A tyrosine on a loop, next to a proline, is the most distinctive residue of this site on the transcriptional regulator MntR from Alphaproteobacteria. Nearby lie two arginines and a helix bearing several nonpolar side chains. The binder is a helical miniprotein of 83 residues. All structures and effects on binding described here are a prediction model's presumably sensible guesses, and none has been measured.

Target sequence: MTPAGHGGGGPRRGPRPQPMPDADMQSAGFRQARLARKTALIEDYVELIDDLLNDGQEARQVDIAARLGVSQPTVAKMLVRLEADGLVTRRPYRGIFLTDAGHDMAALSRARHHTVERFLRALGVSEANARIDAEGMEHYVGAETLDAFRHALDAGLATFLKTARKHRHD

Starting binder: PPLTPEQIARRERNKELLAKAMKEHGVFDEEGEEEEGDEELNEAYFFNTLFGLMDQIPEDATAEEIVELWQKFKAELAEEQAQ

Predicted structure:
Amino acid sequence: MTPAGHGGGGPRRGPRPQPMPDADMQSAGFRQARLARKTALIEDYVELIDDLLNDGQEARQVDIAARLGVSQPTVAKMLVRLEADGLVTRRPYRGIFLTDAGHDMAALSRARHHTVERFLRALGVSEANARIDAEGMEHYVGAETLDAFRHALDAGLATFLKTARKHRHD
Amino acid sequence: PPLTPEQIARRERNKELLAKAMKEHGVFDEEGEEEEGDEELNEAYFFNTLFGLMDQIPEDATAEEIVELWQKFKAELAEEQAQ
Repeated sequence: MTPAGHGGGGPRRGPRPQPMPDADMQSAGFRQARLARKTALIEDYVELIDDLLNDGQEARQVDIAARLGVSQPTVAKMLVRLEADGLVTRRPYRGIFLTDAGHDMAALSRARHHTVERFLRALGVSEANARIDAEGMEHYVGAETLDAFRHALDAGLATFLKTARKHRHD
Repeated sequence: PPLTPEQIARRERNKELLAKAMKEHGVFDEEGEEEEGDEELNEAYFFNTLFGLMDQIPEDATAEEIVELWQKFKAELAEEQAQ
């Protein structure tokens, strides 16, 4: 299926349509995207809570709401979900804490960010943009893709690409 | 440091005032809405919200300030539900 790169209307003058993917394949892709967005939100909360705790602060509902730019009711609902998923606990008058599972999730998410950022940097993306783009991508990159990124970096991708650019720029 | 008996009493008073406001005026009041099978979730939401708001209440808060905090939370919730 060719992506819809132009609007409708009038006689069909753009690129030829590609055959539609199988319905089951297309449905699976949309389901995966929905799960990734849901997971990304959960990971954002867990990472923020971890950041607050590592900074020596208490992770409180009002602080989480302020830093994420969302309402306290939105945070309250998510905290119930996070506790049900076994990622956080709450202690009256002391705030929100991560479980071992929550700590593991935060660590894996940070490692994923680091890998994606390093990969983009190796491709020549500026430091500032690589950070921004990694933050936008990190929750949507699957394990197979991350492993490929790591393998390329371990095999010397940055050095290879610098050498390849040099040869092509003769 | 350990809390004084006065501080403990103020926290308990504040908690009772806030819980009363939440039950009388809000999302957690059983008036008119009961969902089968969600009692544990509603209870978890109630206590998470209660202590989430308690974390913002100074120990010397007035009853009026506590009710205003709940009303602000409720207004934000209503605003979200209207979107």

At the start, Arg11 in the binder's first helix rests against target Tyr93. In the second helix, Tyr45 and Asn48 meet the target helix around Val80, Phe51 and Met54 meet the Tyr93 loop, Asp55 forms a salt bridge with target Arg60, and Gln56 hydrogen-bonds to target Gln72. In the third, Phe73, Glu76 and Leu77 gather around target Pro73. Each mutant is made from the running best binder, initially this design, and compared with it.

The first mutant changes arginine 11 to isoleucine, and the predicted effect is negative. Both side chains lie against target Tyr93, so the contacts alone do not explain the result. Arginine's long chain and flat, charged tip may suit an aromatic ring better than a short, branched hydrocarbon does.

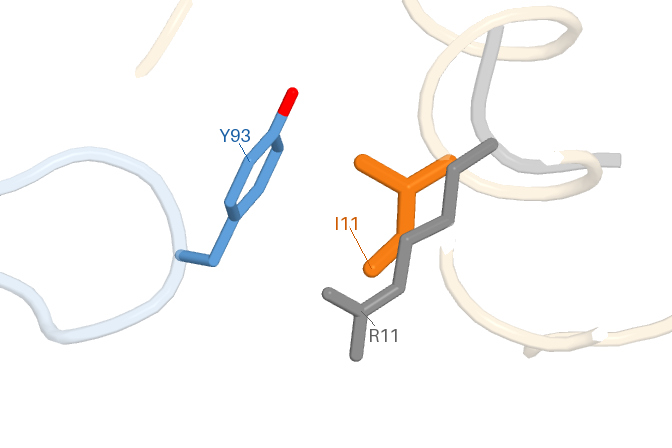
Arginine 11 to isoleucine beside target Tyr93, with the old side chain gray, the new one orange and the target blue. Dashes in these pictures mark polar contacts in a single prediction; a bond that most other predictions lack is treated as absent in the text.

With lysine 15 to valine, also in the first helix, the design is less likely to bind, by the model. Lysine only grazes target Tyr93, and valine makes no lasting contact. Elsewhere, binder Phe51 loses Tyr93 and binder Asp55 loses its salt bridge to target Arg60, suggesting that a peripheral residue can influence how the second helix sits.

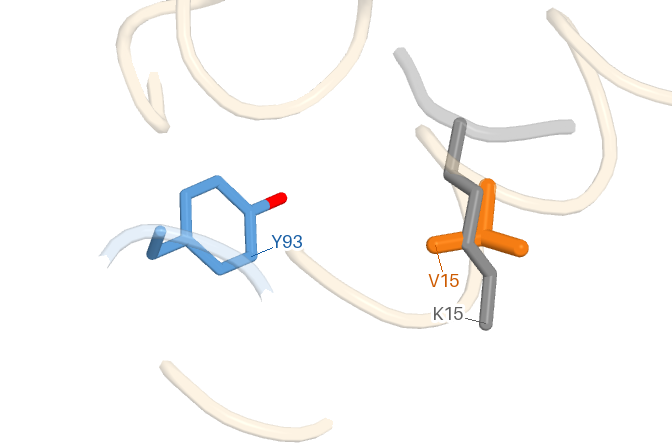
Lysine 15 to valine, with target Tyr93.

Changing lysine 15 to arginine has an essentially neutral predicted effect. Arginine keeps the positive charge and the glancing contact with target Tyr93. Binder Asp55 switches its salt bridge from target Arg60 to Arg90, while binder Asn48 stops leaning on Arg90. The exchange brings no evident advantage, and the starting design stays.

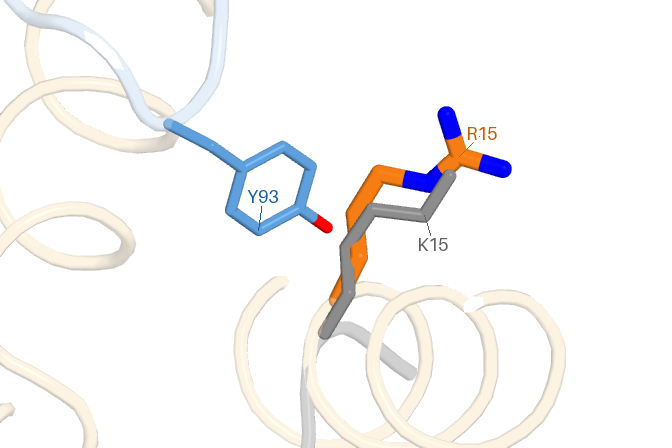
Lysine 15 to arginine, with target Tyr93.

For glutamate 76 to tyrosine, in the third helix, the predicted effect is strongly negative. The glutamate lies against target Pro73, whereas the mutant cannot be placed on the target with confidence. Aromatic rings often pair well with proline, but here the added bulk or the lost charge may outweigh that attraction.

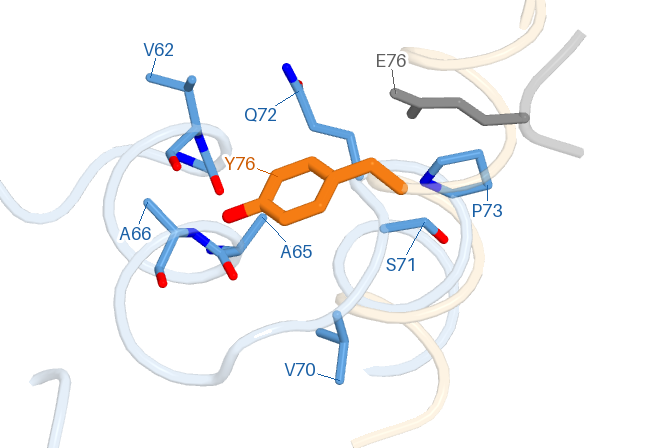
Glutamate 76 to tyrosine, overlaid on the earlier pose, with target residues including Val62, Ser71, Gln72 and Pro73.

For phenylalanine 51 to tryptophan, in the second helix, the predicted effect is positive. Tryptophan keeps the contacts with target Pro92 and Tyr93 and also reaches Arg90, against which binder Asn48 no longer packs. The larger ring system probably spans the loop and the neighboring strand better, offering a broad face to proline, tyrosine and arginine together. This mutant becomes the running best.

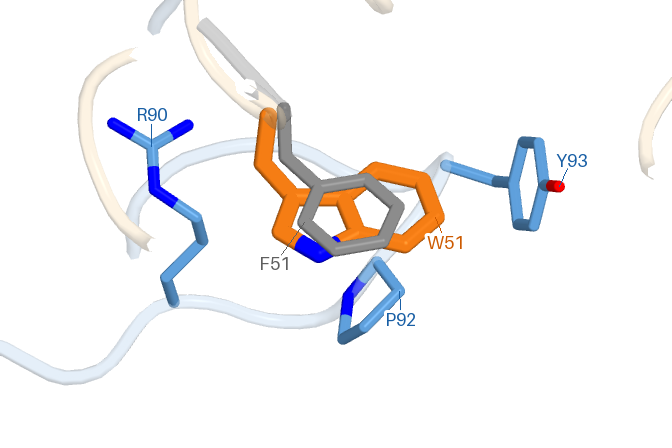
Phenylalanine 51 to tryptophan, with target Arg90, Pro92 and Tyr93.

Lysine 15 to isoleucine makes the design much less likely to bind, by the model. Lysine's light touch on target Tyr93 hardly accounts for so large a loss, and the mutant yields no dependable complex to inspect. Isoleucine and valine are both uncharged and branched close to the backbone, so the position may need the charge or the helix-friendly shape that lysine and arginine share.

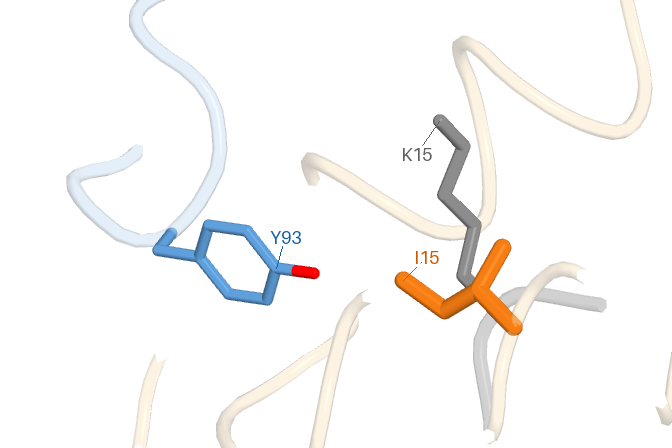
Lysine 15 to isoleucine, overlaid on the earlier pose, with target Tyr93.

The next mutant takes tryptophan 51 to aspartate, with a negative predicted effect. Aspartate still touches target Arg90 but gives up Pro92 and Tyr93. Binder Asn48 also loses a backbone hydrogen bond with Arg90, and binder Phe73 parts from target Ala76. Placing an acid beside an arginine apparently cannot replace the surface that a ring covers.

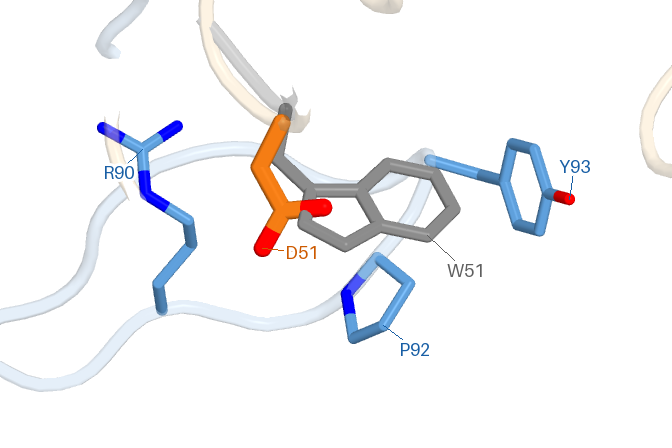
Tryptophan 51 to aspartate, with target Arg90, Pro92 and Tyr93.

Two changes then come together, asparagine 48 to threonine and glutamate 80 to valine, and the predicted effect is positive. In the running best, Asn48 touches target Val80 and hydrogen-bonds to target Glu83 and Arg90. Threonine trades those bonds for a seat among target Ala76, Leu79 and Val80, a nonpolar patch that plausibly suits its methyl group. In the third helix, the binder's Glu80 hydrogen-bonds to target Ser71 and Thr74, which its valine replacement only brushes.

Binder Tyr45 also gains a hydrogen bond to the backbone of target Pro73, while binder Phe73 loses target Ala76. Hydrogen bonds at a surface compete with water, which may be why several can be spared. Neither change is tested alone, so neither can take the credit. Both are carried forward with Trp51 in the new running best.

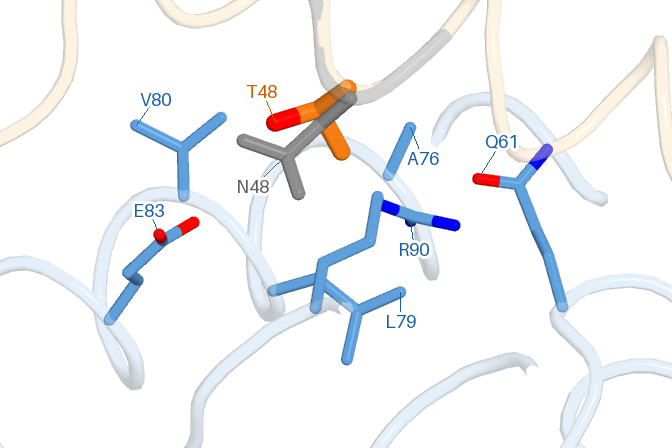
Asparagine 48 to threonine, with target residues including Ala76, Leu79, Val80, Glu83 and Arg90.

Changing tyrosine 45 to lysine, in the second helix, has a strongly negative predicted effect. Besides its hydrogen bond, the tyrosine spreads across target Ala76, Lys77 and Val80. With lysine, the model finds no convincing arrangement. A flexible chain probably covers this patch poorly, and its charge may be repelled by target Lys77.

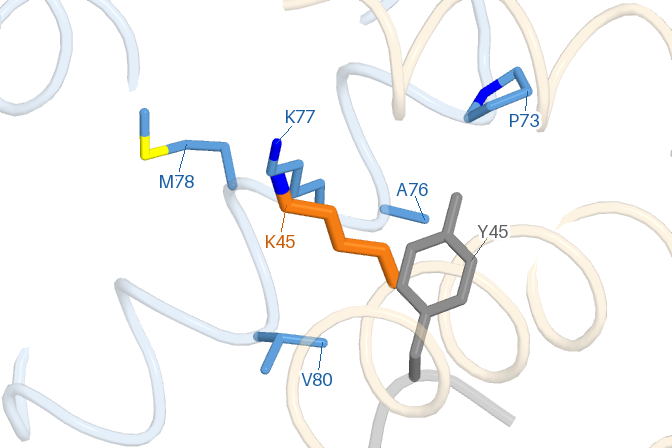
Tyrosine 45 to lysine, overlaid on the earlier pose, with target Pro73, Ala76, Lys77, Met78 and Val80.

With aspartate 55 to asparagine, the design is far less likely to bind, by the model. Asp55 lies against target Arg60 in the running best, and the mutant's placement is uncertain. Because the two side chains are nearly the same size, charge is the likely difference. Even without a steady salt bridge at this stage, an acid may complement the region around target Arg60 and Arg90.

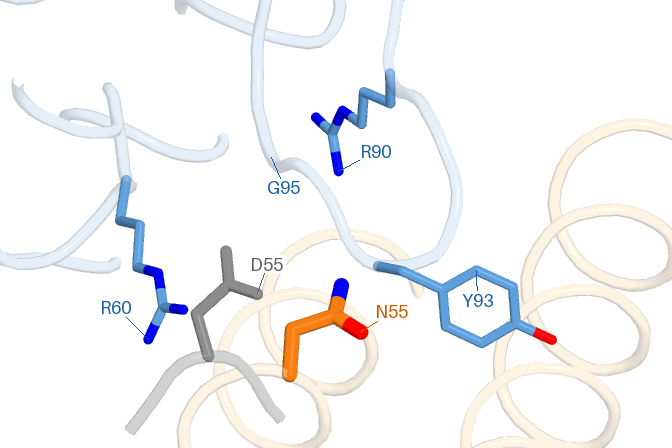
Aspartate 55 to asparagine, with target Arg60, Arg90, Tyr93 and Gly95.

Combining leucine 3 to valine with aspartate 55 to asparagine gives a strongly negative predicted effect. Leu3 sits in a binder loop with no regular contact with the target, and no reliable complex emerges for the pair. The change beside target Arg60 is enough on its own to cause such a drop, and valine does not rescue it.

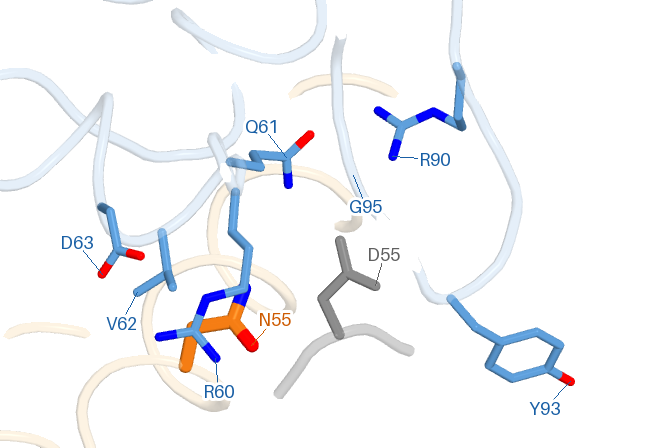
Aspartate 55 to asparagine in the double mutant, overlaid on the earlier pose, with target residues including Arg60, Val62 and Arg90.

After tyrosine 45 to phenylalanine, the design is about as likely to bind as before, by the model. The ring still covers target Ala76, Lys77 and Val80. The hydrogen bond to the backbone of target Pro73 disappears with the hydroxyl, and binder Phe73 regains Ala76. Set beside the lysine mutant, this suggests that the ring matters more than the hydroxyl. The running best keeps tyrosine.

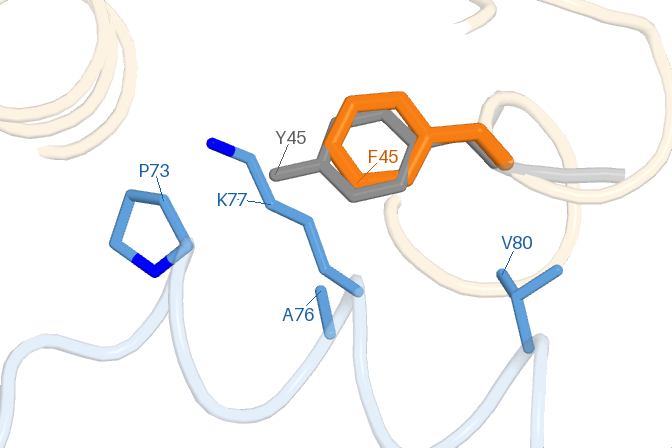
Tyrosine 45 to phenylalanine, with target Pro73, Ala76, Lys77 and Val80.

When aspartate 55 to asparagine is paired with glutamate 76 to aspartate, the predicted effect is strongly negative. Asn55 makes a backbone hydrogen bond with target Arg60 in place of the earlier packing, and Asp76 stays against target Pro73. These modest shifts say little about the size of the loss, though it agrees with the other mutants that remove the charge at position 55.

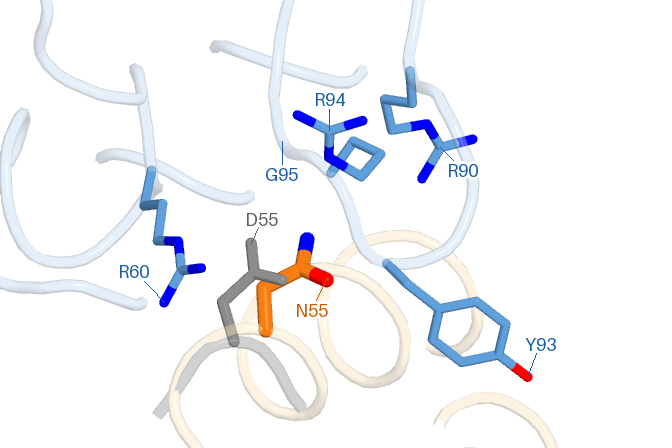
Aspartate 55 to asparagine in this pairing, with target Arg60, Arg90, Tyr93, Arg94 and Gly95.

On its own, glutamate 76 to aspartate has a roughly neutral predicted effect. The shorter acid keeps both the charge and the contact with target Pro73, so its exact length seems unimportant. This points to Asn55 as the cause of the preceding loss. Glu76 remains in the running best.

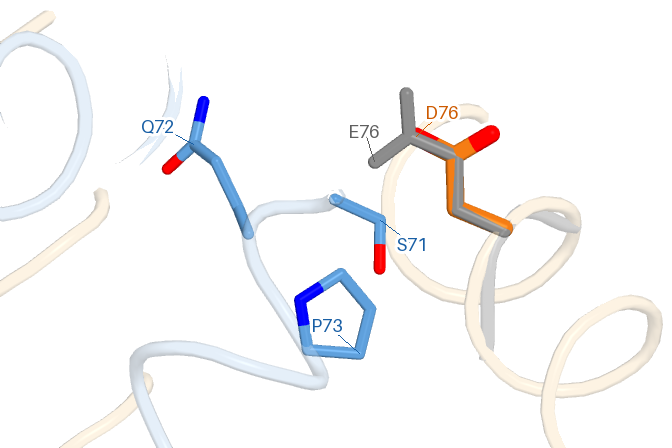
Glutamate 76 to aspartate, with target Ser71, Gln72 and Pro73.

A mutant carrying glutamate 76 to phenylalanine and leucine 77 to methionine is much less likely to bind, by the model. Both original residues press against target Pro73, and the new contacts are too uncertain to describe. The result echoes that of tyrosine at position 76, another ring in place of an acid, but methionine may also contribute.

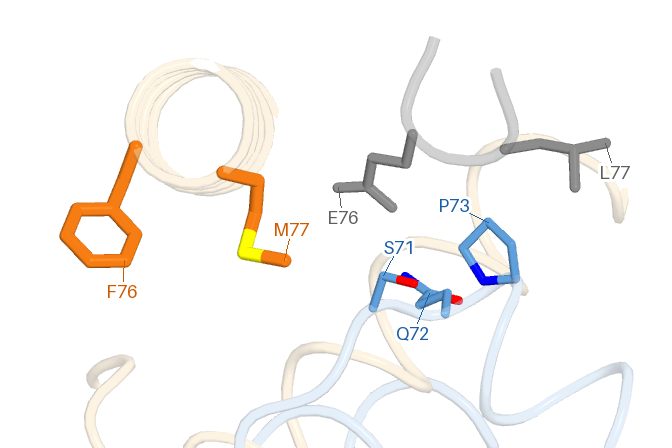
Glutamate 76 to phenylalanine and leucine 77 to methionine, overlaid on the earlier pose, with target Ser71, Gln72 and Pro73.

For glutamate 43 to lysine together with aspartate 55 to asparagine, the predicted effect is strongly negative. Glu43, in the second helix, has no persistent target partner, Asp55 adjoins target Arg60, and the mutant settles into no trustworthy position. Both changes make the binder more positive, which may be unwelcome at a site rich in basic residues, but the lysine's share cannot be separated from that of Asn55.

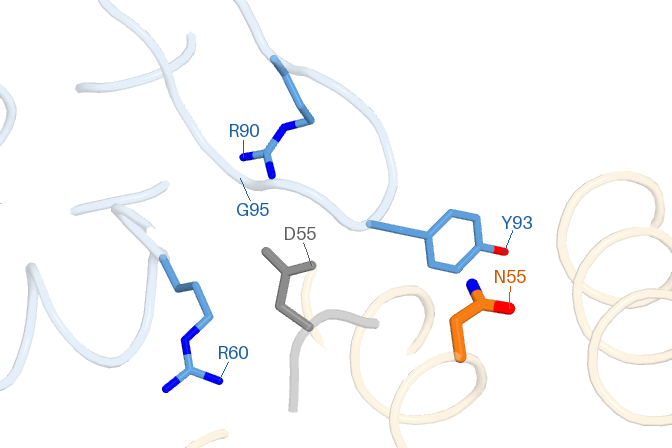
Aspartate 55 to asparagine in this combination, overlaid on the earlier pose, with target Arg60, Arg90, Tyr93 and Gly95.

Arginine 11 to glutamate plus glutamate 76 to proline leaves the design far less likely to bind, by the model. The original residues touch target Tyr93 and Pro73, respectively, and the model cannot say where their replacements sit. One change reverses a charge, while the other removes an acid and puts proline, which cannot donate a backbone hydrogen bond, into a helix. Either or both could be responsible.

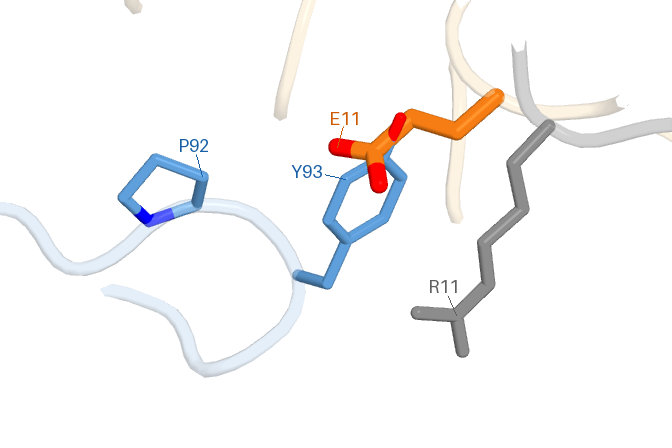
Arginine 11 to glutamate, overlaid on the earlier pose, with target Pro92 and Tyr93.

The best design overall carries phenylalanine 51 to tryptophan, asparagine 48 to threonine and glutamate 80 to valine. By the model, it is far more likely to bind than the starting design, and its interface is predicted with confidence.

Final binder: PPLTPEQIARRERNKELLAKAMKEHGVFDEEGEEEEGDEELNEAYFFTTLWGLMDQIPEDATAEEIVELWQKFKAELAEVQAQ

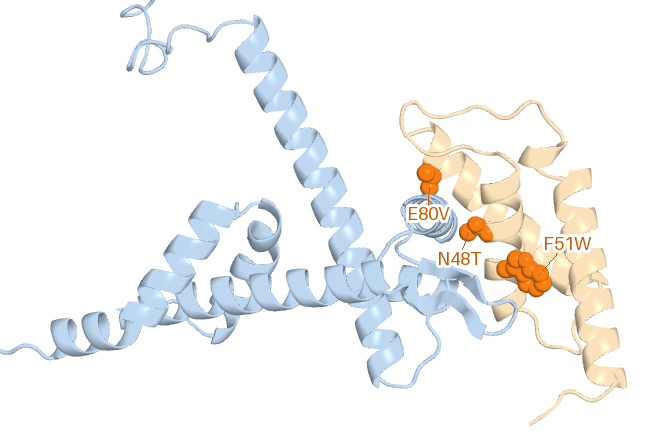
The final complex, with the target pale blue, the binder pale orange and the side chains that differ from the start as orange spheres.

Against MntR, the predictions favor a binder whose second helix presents two aromatic rings and an acid. At position 51, tryptophan does best of the residues tried, covering target Arg90, Pro92 and Tyr93. At position 45, either tyrosine or phenylalanine serves over target Ala76, Lys77 and Val80. At position 55, aspartate beside target Arg60 is strongly preferred to its neutral counterpart. Threonine at 48, on the nonpolar face of the target helix, is favored in combination with valine at binder position 80.

Around this center, the predictions favor arginine at 11 against target Tyr93, lysine or arginine at 15, and either acid at 76 beside target Pro73. Binder Ala44, Gln56, Phe73 and Leu77 complete the modelled interface, although none is tested individually. The model disfavors charged replacements for the rings at 45 and 51, removal of the charge at 55, branched nonpolar residues at 11 or 15, and an aromatic ring at 76.